# Designing an antibody against a DUF3006 domain-containing protein

The target, a DUF3006 domain-containing protein from Bacillota: MGDLINYLYHDVIIIDTDNNEWHGHVALFDPSEDNDNGEDSIAIRTPQKKGVLIEFSESEIKSIKKD

The starting antibody Fv, numbered sequentially along each chain: VH: QVQLVQSGAEVKKPGASVKVSCKASGYISPDIYINWVRQATGQGLEWMGGMELGYAEIGYAQKFQGRVTMTTNTAISTAYMELSSLRSEDTAVYYCVRPRSRPSSGGYVTILSPWGQGTLVTVSS VL: QSVLTQPPSASGTPGQRVTISCSGSSSNSIGDDVSWYQQLPGTAPKLLIYSSDGRASGVPDRFSGSKSGTSASLAIGGLQSEDEADYYCAAGANSGSASPVFGGGTRLTVL

Co-folded model of the target and the binder:
């Protein structure tokens, strides 16, 4: 998977742990000390759900790659 | 961490307009959305609308269509909500809030955090 | 439009466990998890719970959430006087919509 911060400001394809495929632009990175679950997280802007950024913690991501 | 700080309380007469500001600080991106929610005294929470800090895609609640305008100044990370033709029933605390969403089993969970401290708008003759 | 339904009030004595329900219809995406907010008198709402086991920073573990079908519950164990507040559930709008949906709120009194 690699460090999530490396995806900040990149377009990505994420497979979540329910095997759903997400396409988006990584707009935010939150380090583990800012998250209650102690994991790094990213948030994507995606046409798949408008009006909100979709957040993914490390444990919610099965795979991620730059698009 | 994102923090939201709102402008101070306002007293208005019926028929006037009010413009409430909401400054975002912390790790800011123009892709962050800001929602506006109001609460009359002793009442529940009522969504008014929302927008991105950097883009003009806006959704307003039907109840407020034609009376509300939401704008931003991206350079200072500030969102604005302007409500016109004020009536006494518009007396309320107005909050800005950041909507977020996370995947969950079977769908999504929508999260509203953080909230601004609130801005009391009093409409009285 | 569908709304999330909460009891208007709840009560308990210190040390008891209290639950607050939140129910909706399939049309408002309540089949997803809900999030829960505490509003102390004179303050902004504060995020408590964002999933079954997701607690916001600083929220004691005596607060927990659960979901079954189109109904969700907030549980408060070991009730304390400072828990006296209004509690709201919220859910996301359907995909493609920006509007969250709120419950009507539950006023919790600690006797």
């Amino acid at each position: 998977m690699g460090d999530l911060i490396n995806y900040l400001y990149h377009d990505v394809i994420i497979i979540d742990t329910d095997n759903n495929e997400w396409h988006g632009h990584v707009a935010l990175f939150d380090p583990s000390e800012d998250n209650d679950n102690g994991e790094d997280s990213i948030a994507i802007r995606t046409p798949q759900k408008k009006g909100v950024l979709i957040e993914f913690s490390e444990s919610e991501i099965k795979s991620i790659k730059k698009d | 961490q994102v923090q939201l700080v709102q402008s101070g309380a306002e007293v208005k007469k019926p028929g006037a307009s009010v413009k409430v500001s909401c400054k975002a600080s912390g790790y800011i991106s123009p892709d962050i959305y800001i929602n506006w929610v109001r609460q009359a005294t002793g009442q529940g929470l009522e969504w008014m609308g929302g927008m991105e800090l950097g883009y003009a895609e806006i959704g307003y609640a039907q109840k407020f269509q034609g009376r509300v305008t939401m704008t931003t100044n991206t350079a200072i990370s500030t969102a604005y909500m302007e409500l016109s033709s004020l009536r006494s029933e518009d007396t309320a605390v107005y909050y800005c809030v950041r909507p977020r969403s996370r995947p969950s089993s079977g769908g999504y969970v929508t999260i509203l955090s953080p909230w601004g401290q609130g801005t009391l708008v009093t409409v009285s003759s | 439009q569908s709304v999330l339904t909460q009891p208007p009030s709840a009560s308990g004595t210190p040390g008891q466990r209290v639950t607050i329900s939140c129910s909706g219809s399939s049309s408002n995406s309540i089949g997803d998890d809900v999030s829960w907010y505490q509003q102390l008198p004179g303050t902004a709402p504060k995020l408590l719970i964002y999933s079954s086991d997701g607690r916001a920073s600083g929220v004691p573990d005596r607060f927990s959430g659960s979901k079954s079908g189109t109904s969700a519950s907030l549980a408060i164990g070991g009730l304390q006087s400072e828990d006296e507040a209004d509690y709201y559930c919220a859910a996301g709008a359907n995909s493609g919509s920006a509007s969250p949906v709120f419950g009507g709120g539950t006023r919790l009194t600690v006797l």

All structures and binding outcomes here are computed predictions, with nothing measured at the bench.

## The heavy-chain loops facing target R45 and E55

Heavy Y55, in CDR-H2, rests against target R45. Would you estimate that heavy Y55->E improves, impairs or maintains predicted binding? It likely maintains it. The glutamate forms no salt bridge with the arginine, or any other lasting contact, so the tyrosine's packing seems dispensable. The starting design remains the baseline.

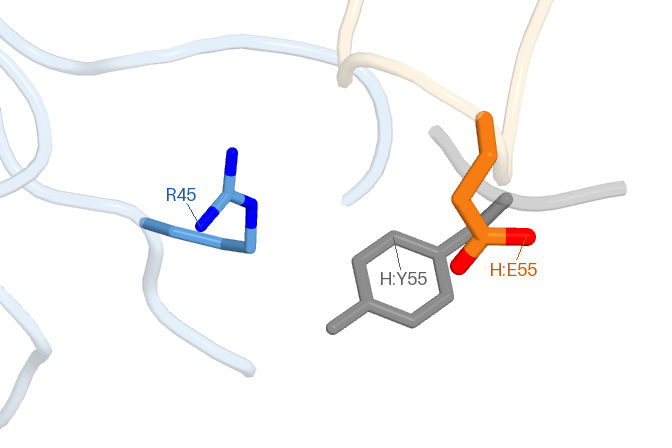
Heavy Y55->E beside target R45, with the old side chain gray, the new one orange and target residues blue. Throughout, dashed lines are the polar contacts of just the one model drawn; a bond that most other predictions lack is treated as absent in the text.

In CDR-H3, heavy S101 lies against target V52 and shares a backbone hydrogen bond with target E55. Heavy S104 and light A56 only brush target D18 and D36, respectively. Is heavy Y55->E + heavy S101->F + heavy S104->P + light A56->P predicted to be the better binder? No, it is predicted to be comparable, and the baseline stays. Heavy F101 reaches target K49, V52 and I54, and light P56 meets target D36. Packing lost at heavy I32 and Y108 may offset those gains.

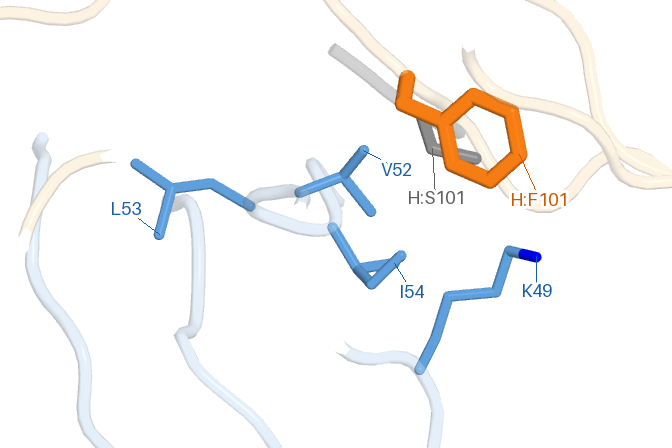
Heavy S101->F with target K49, V52, L53 and I54.

Heavy R102 forms salt bridges with target E55 and E60 and a hydrogen bond with target S57. Heavy G54 has no steady partner, and light G96 grazes target K50. Does heavy G54->S + heavy S101->F + heavy R102->L + light G96->D improve modelled binding, or is it a liability? It improves predicted binding, and all four changes enter the baseline. Heavy F101 covers target V52 and L53 while keeping its backbone bond, heavy L102 leans on target E55, and heavy R100 gains a salt bridge to target D30. Heavy S54 and light D96 make no firm contact. Nonpolar packing may repay the lost charge pairs, but no single change can take the credit.

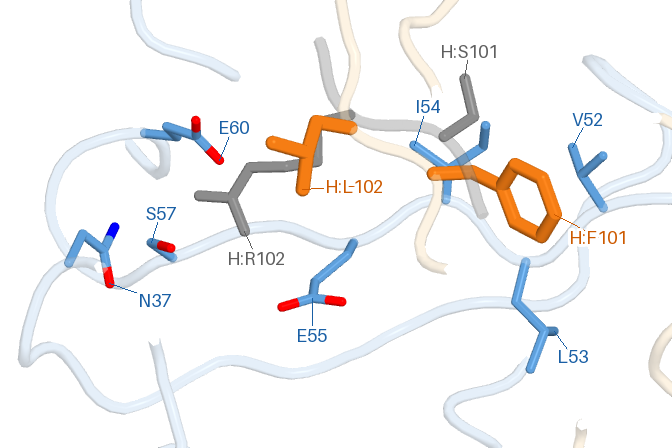
Heavy S101->F + heavy R102->L with target N37, V52, L53, I54, E55, S57 and E60.

## Around target D30 and the G51–L53 loop

Heavy S29 sits against target L28, and heavy D31 skims target A27, L28 and R45. Heavy L53 has no steady contact, while heavy R98 pairs with target D30. Can you tell whether heavy S29->I + heavy D31->F + heavy L53->W + heavy R98->S improves or worsens computed binding? The prediction is that it worsens it. The variant cannot be placed reliably on the target, so the added bulk and the missing salt bridge both remain suspects.

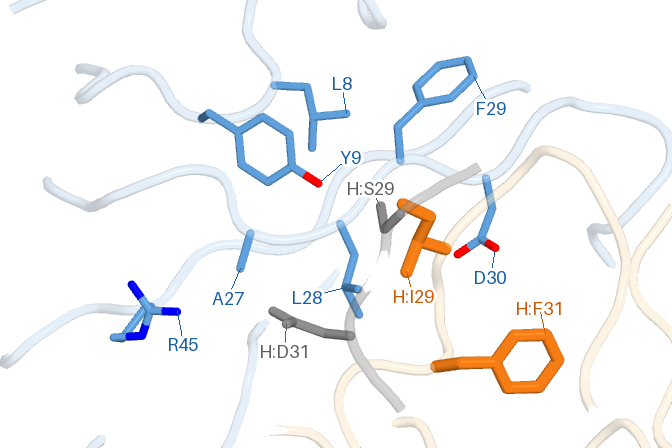
Heavy D31->F + heavy S29->I, laid onto the earlier design's pose, with target L8, Y9, A27, L28, F29, D30 and R45.

What would you expect from heavy L53->A alone, given that this leucine has no regular partner on the target? Expect weaker binding. The alanine just reaches target V52 and L53, while heavy V2 loses its hold on target D34 and light S57 its backbone bond to target D36. The leucine may support CDR-H2 in a way that affects how the whole antibody sits.

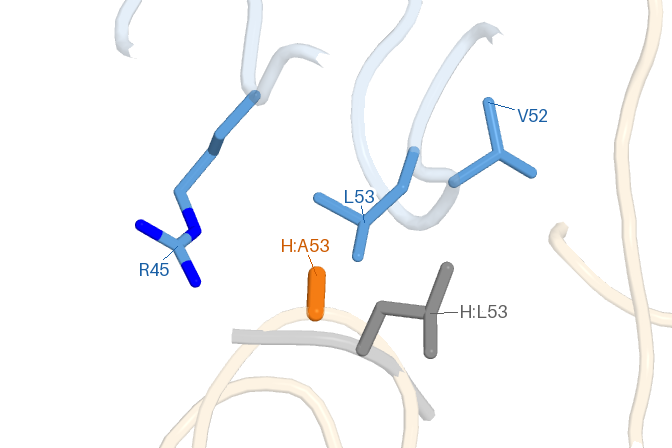
Heavy L53->A with target R45, V52 and L53.

Heavy G107, in CDR-H3, lightly touches target K49. Relative to the baseline, would heavy G107->L be expected to raise or lower binding? It is predicted to lower it. The leucine gets no closer a grip, although the backbone of heavy G106 gains a hydrogen bond to that lysine. The contacts do not explain the drop; perhaps the loop needs glycine's flexibility here.

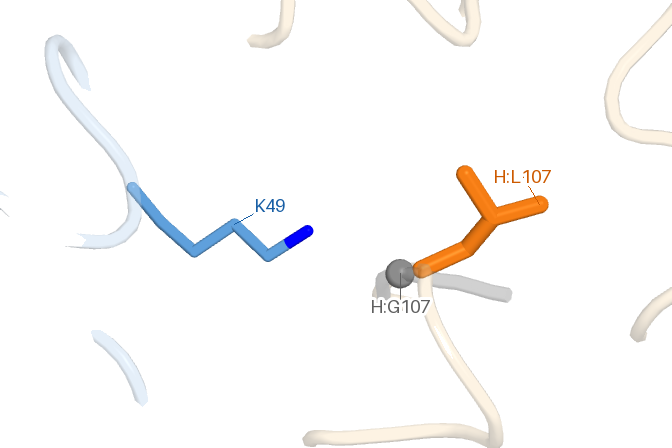
Heavy G107->L beside target K49.

Heavy S54 makes no lasting contact with the target. Is heavy S54->D predicted to improve, impair or maintain binding? It likely impairs it. The aspartate grazes target G51, heavy L53 gains a backbone bond to that glycine, and heavy Y55 settles on target R45. These additions do not account for the result, though an unpaired negative charge near an acidic target could be costly.

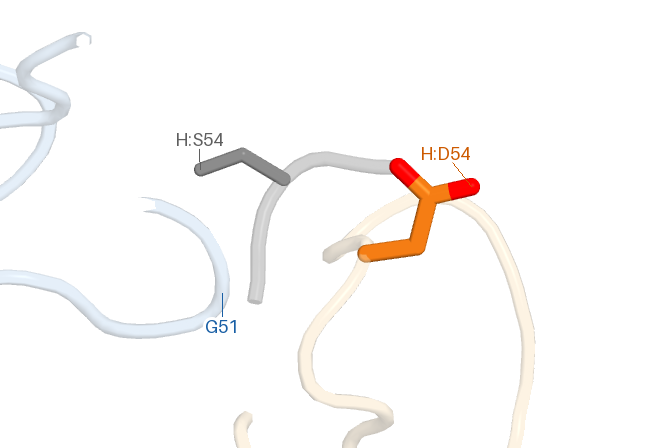
Heavy S54->D near target G51, with the old binder laid onto the new pose.

Heavy R98, at the base of CDR-H3, makes a salt bridge with target D30. Is the heavy R98->Q variant predicted to bind better? No, it is predicted to be far worse, with no dependable binding arrangement. Glutamine is polar but uncharged, which suggests that the charge pair is an anchor.

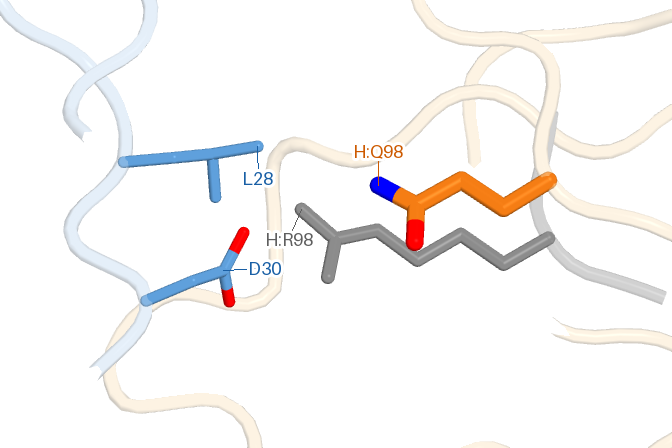
Heavy R98->Q with target L28 and D30.

Heavy Y33, in CDR-H1, packs against target L53. Does heavy Y33->F help modelled binding, or is it a liability? It greatly improves predicted binding and joins the baseline. The ring now spans target G51, V52 and L53. Elsewhere, light D96 forms a salt bridge with target K49 and heavy P103 reaches target E60. Without a hydroxyl that needs a polar partner, the ring can probably settle more fully onto this nonpolar patch.

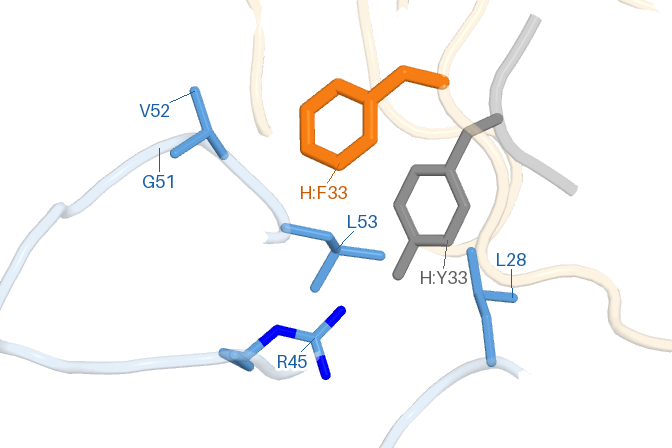
Heavy Y33->F with target L28, R45, G51, V52 and L53.

## Both chains, from target D36 to K49

Light A56, in CDR-L2, rests on target D36. Can you say whether light A56->S improves or worsens predicted binding? Neither; it looks neutral in the model, and alanine stays. The serine hydrogen-bonds to target D36, as does heavy S113, but such bonds may do little more than replace those made with water.

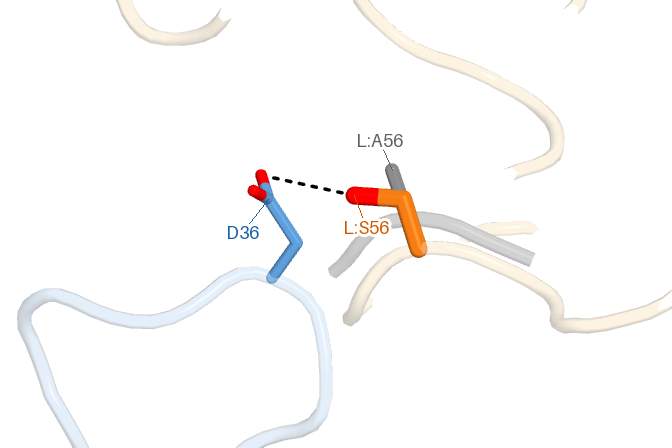
Light A56->S beside target D36.

Heavy D31 touches target A27, heavy F33 covers target G51 to L53, heavy L102 lies on target E55, and heavy S113 brushes target D36. What would you expect from heavy D31->N + heavy F33->Y + heavy L102->G + heavy S113->G? Expect much weaker binding, with no trustworthy model of the complex. Restoring the tyrosine probably contributes, given the single change at that position, and two new glycines may loosen CDR-H3.

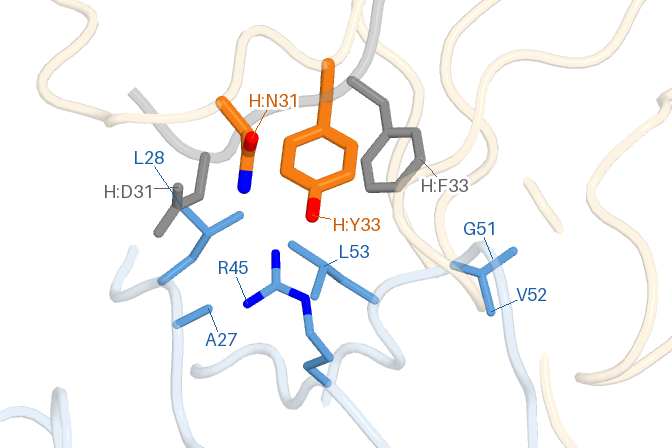
Heavy F33->Y + heavy D31->N, laid onto the earlier design's pose, with target A27, L28, R45, G51, V52 and L53.

Heavy R100 bridges target D30 and E55 and hydrogen-bonds to target N35. Heavy P103 packs against target I54, F56 and E60, heavy Y55 meets target R45, and light D96 pairs with target K49. Would heavy Y55->S + heavy R100->Q + heavy P103->G + light D96->N be expected to raise or lower binding? The prediction is a sharp drop. No convincing complex emerges. The variant gives up charge pairs and a rigid, well-packed proline together, so the cost cannot be apportioned.

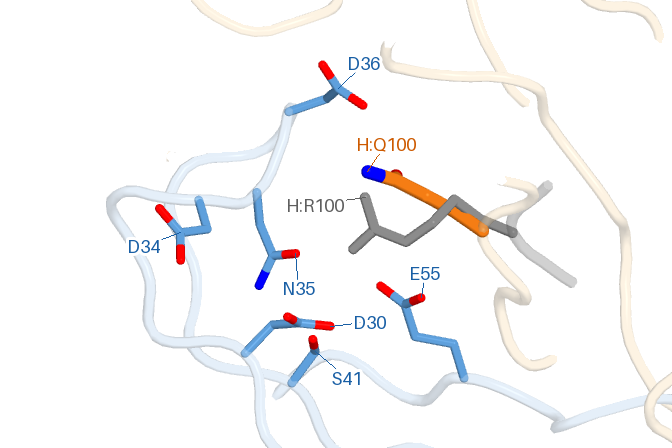
Heavy R100->Q, laid onto the earlier design's pose, with target D30, D34, N35, D36, S41 and E55.

Heavy S29 hydrogen-bonds to the backbone of target A27, which heavy D31 also touches. Heavy R98 still pairs with target D30, and heavy F101 covers target V52 and L53. What is your estimate for heavy S29->A + heavy D31->Y + heavy R98->E + heavy F101->Y? It is predicted to impair binding severely, and its position on the target is uncertain. Placing an acid opposite target D30 is a plausible cause, since merely neutralizing heavy R98 is already costly, but the other changes may contribute.

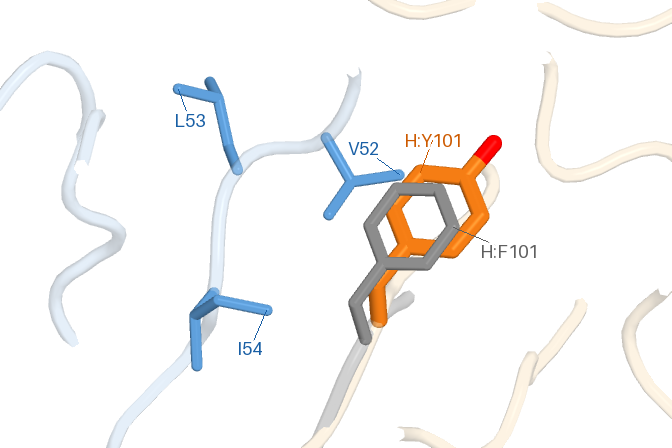
Heavy F101->Y with target V52, L53 and I54.

Light A98, in CDR-L3, just reaches target V52. Is light A98->I predicted to be the better binder? No, it is predicted to be worse. Isoleucine makes only the same glancing contact, and heavy P103 loses target E60. The branched side chain may crowd neighboring loops without adding useful packing.

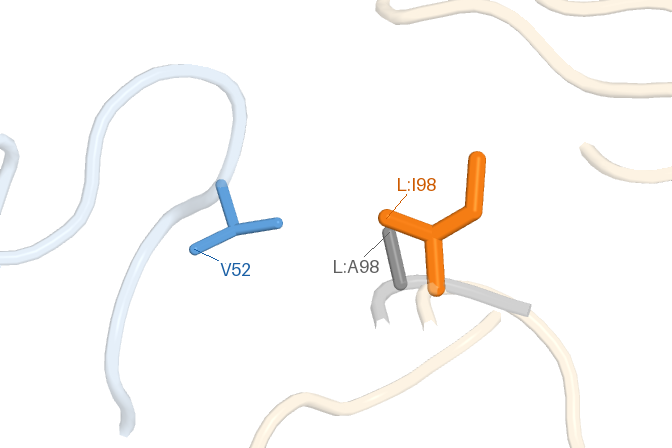
Light A98->I beside target V52.

Light Y50, a framework residue, lies against target D36. Is light Y50->F an improvement or a liability? It is predicted to be a serious liability. The phenylalanine keeps no steady contact with the target. Unlike the nonpolar patch under heavy F33, this loop is acidic and polar, and it probably suits a ring that carries a hydroxyl.

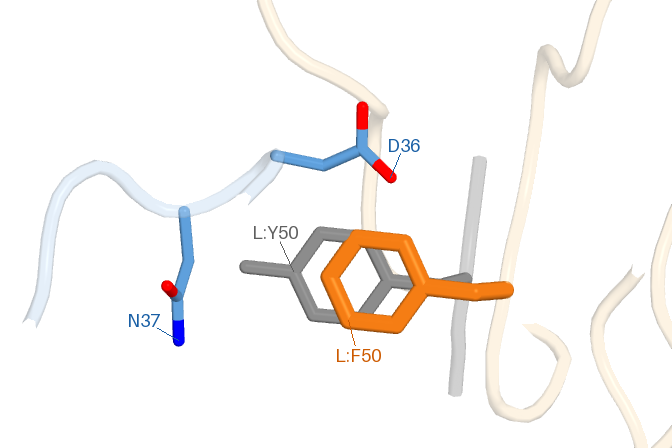
Light Y50->F with target D36 and N37.

Heavy S113 and light R55 both skim target D36, while heavy Y55 rests on target R45 and light D96 pairs with target K49. Can you tell how heavy Y55->D + heavy S113->P + light R55->L + light D96->L affects computed binding? It worsens predicted binding greatly, leaving no reliable placement. Losing the partner for target K49, removing a positive charge near an acidic loop and constraining the backbone with proline could each matter.

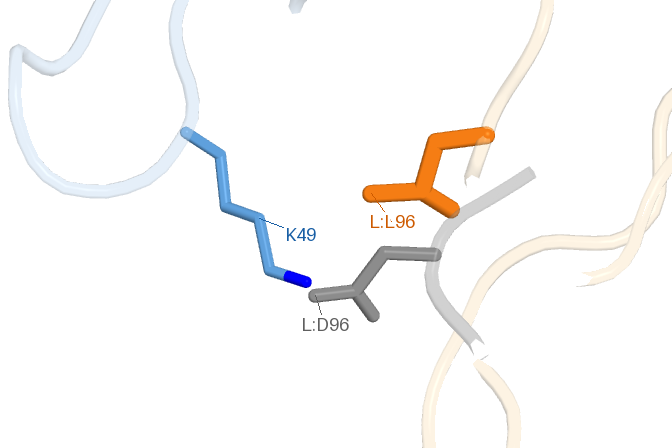
Light D96->L beside target K49.

## CDR-H1 and CDR-H3

Heavy S29 and D31 both meet target A27. Heavy R100 holds target D30, N35 and E55, and heavy L102 also lies on target E55. What would you expect from heavy S29->L + heavy D31->Y + heavy R100->T + heavy L102->V? Expect far weaker binding. The antibody shifts, none of the new residues finds a steady partner, and packing on target L28 and K49 is lost. The missing arginine is a reasonable suspect, though it is never changed alone.

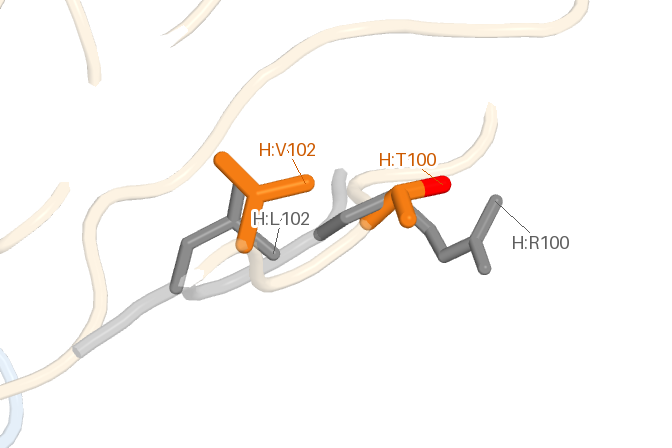
Heavy R100->T + heavy L102->V, with the old binder laid onto the new pose and no target residue close enough to draw.

Heavy G106 brushes target N20, W22 and K49. Relative to the baseline, would heavy G106->H be expected to raise or lower binding? It is predicted to raise it, and the change is kept. The histidine itself has no lasting contact with the target. Heavy S29 gains packing on target L8 and a hydrogen bond to the backbone of target F29, and heavy S113 bonds to target D36, while heavy D31 and P103 each lose a contact. The benefit appears indirect, perhaps through the shape of CDR-H3.

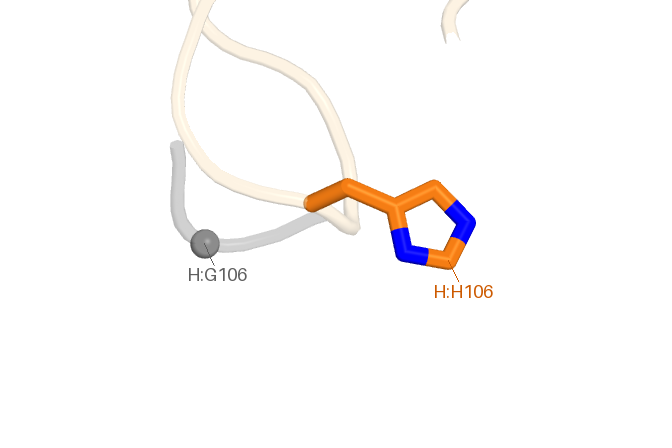
Heavy G106->H, with the old binder laid onto the new pose and no target residue close enough to draw.

## The whole interface

The best design carries heavy Y33->F + heavy G54->S + heavy S101->F + heavy R102->L + heavy G106->H + light G96->D. Its interface is modelled with confidence, and it is predicted to bind far better than the start.

Its sequence: VH: QVQLVQSGAEVKKPGASVKVSCKASGYISPDIFINWVRQATGQGLEWMGGMELSYAEIGYAQKFQGRVTMTTNTAISTAYMELSSLRSEDTAVYYCVRPRFLPSSHGYVTILSPWGQGTLVTVSS VL: QSVLTQPPSASGTPGQRVTISCSGSSSNSIGDDVSWYQQLPGTAPKLLIYSSDGRASGVPDRFSGSKSGTSASLAIGGLQSEDEADYYCAAGANSDSASPVFGGGTRLTVL

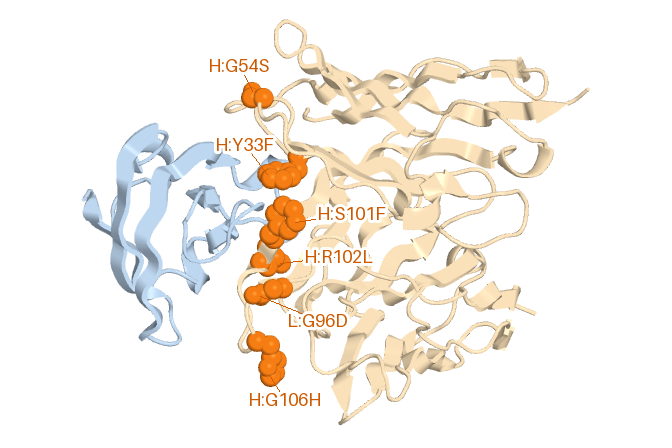
The final complex, with the target pale blue, the binder pale orange and side chains that differ from the start as orange spheres.

The predictions favor nonpolar side chains over target G51 to F56. Phenylalanine at heavy 33 has the clearest support, with heavy F101, P103 and Y108 completing the cover and heavy F101 adding a backbone bond to target E55. Heavy S29 and I32 sit on the neighboring target L28.

Around that patch, they favor matched charges. Arginine at heavy 98, opposite target D30, is supported by a single change. Heavy R100 against target D30 and E55, and light D96 against target K49, are supported only by their contacts and by combined changes. Heavy E52 pairs with target R45 but is untested. The polar loop at target D36 and N37 prefers tyrosine to phenylalanine at light 50, while light 56 accepts alanine or serine.

Away from close contact, the predictions favor leucine at heavy 53 and histidine at heavy 106. They argue against removing either CDR-H3 arginine at heavy 98 or 100, adding an acid at heavy 54, or putting bulky aliphatic side chains at heavy 107 or light 98.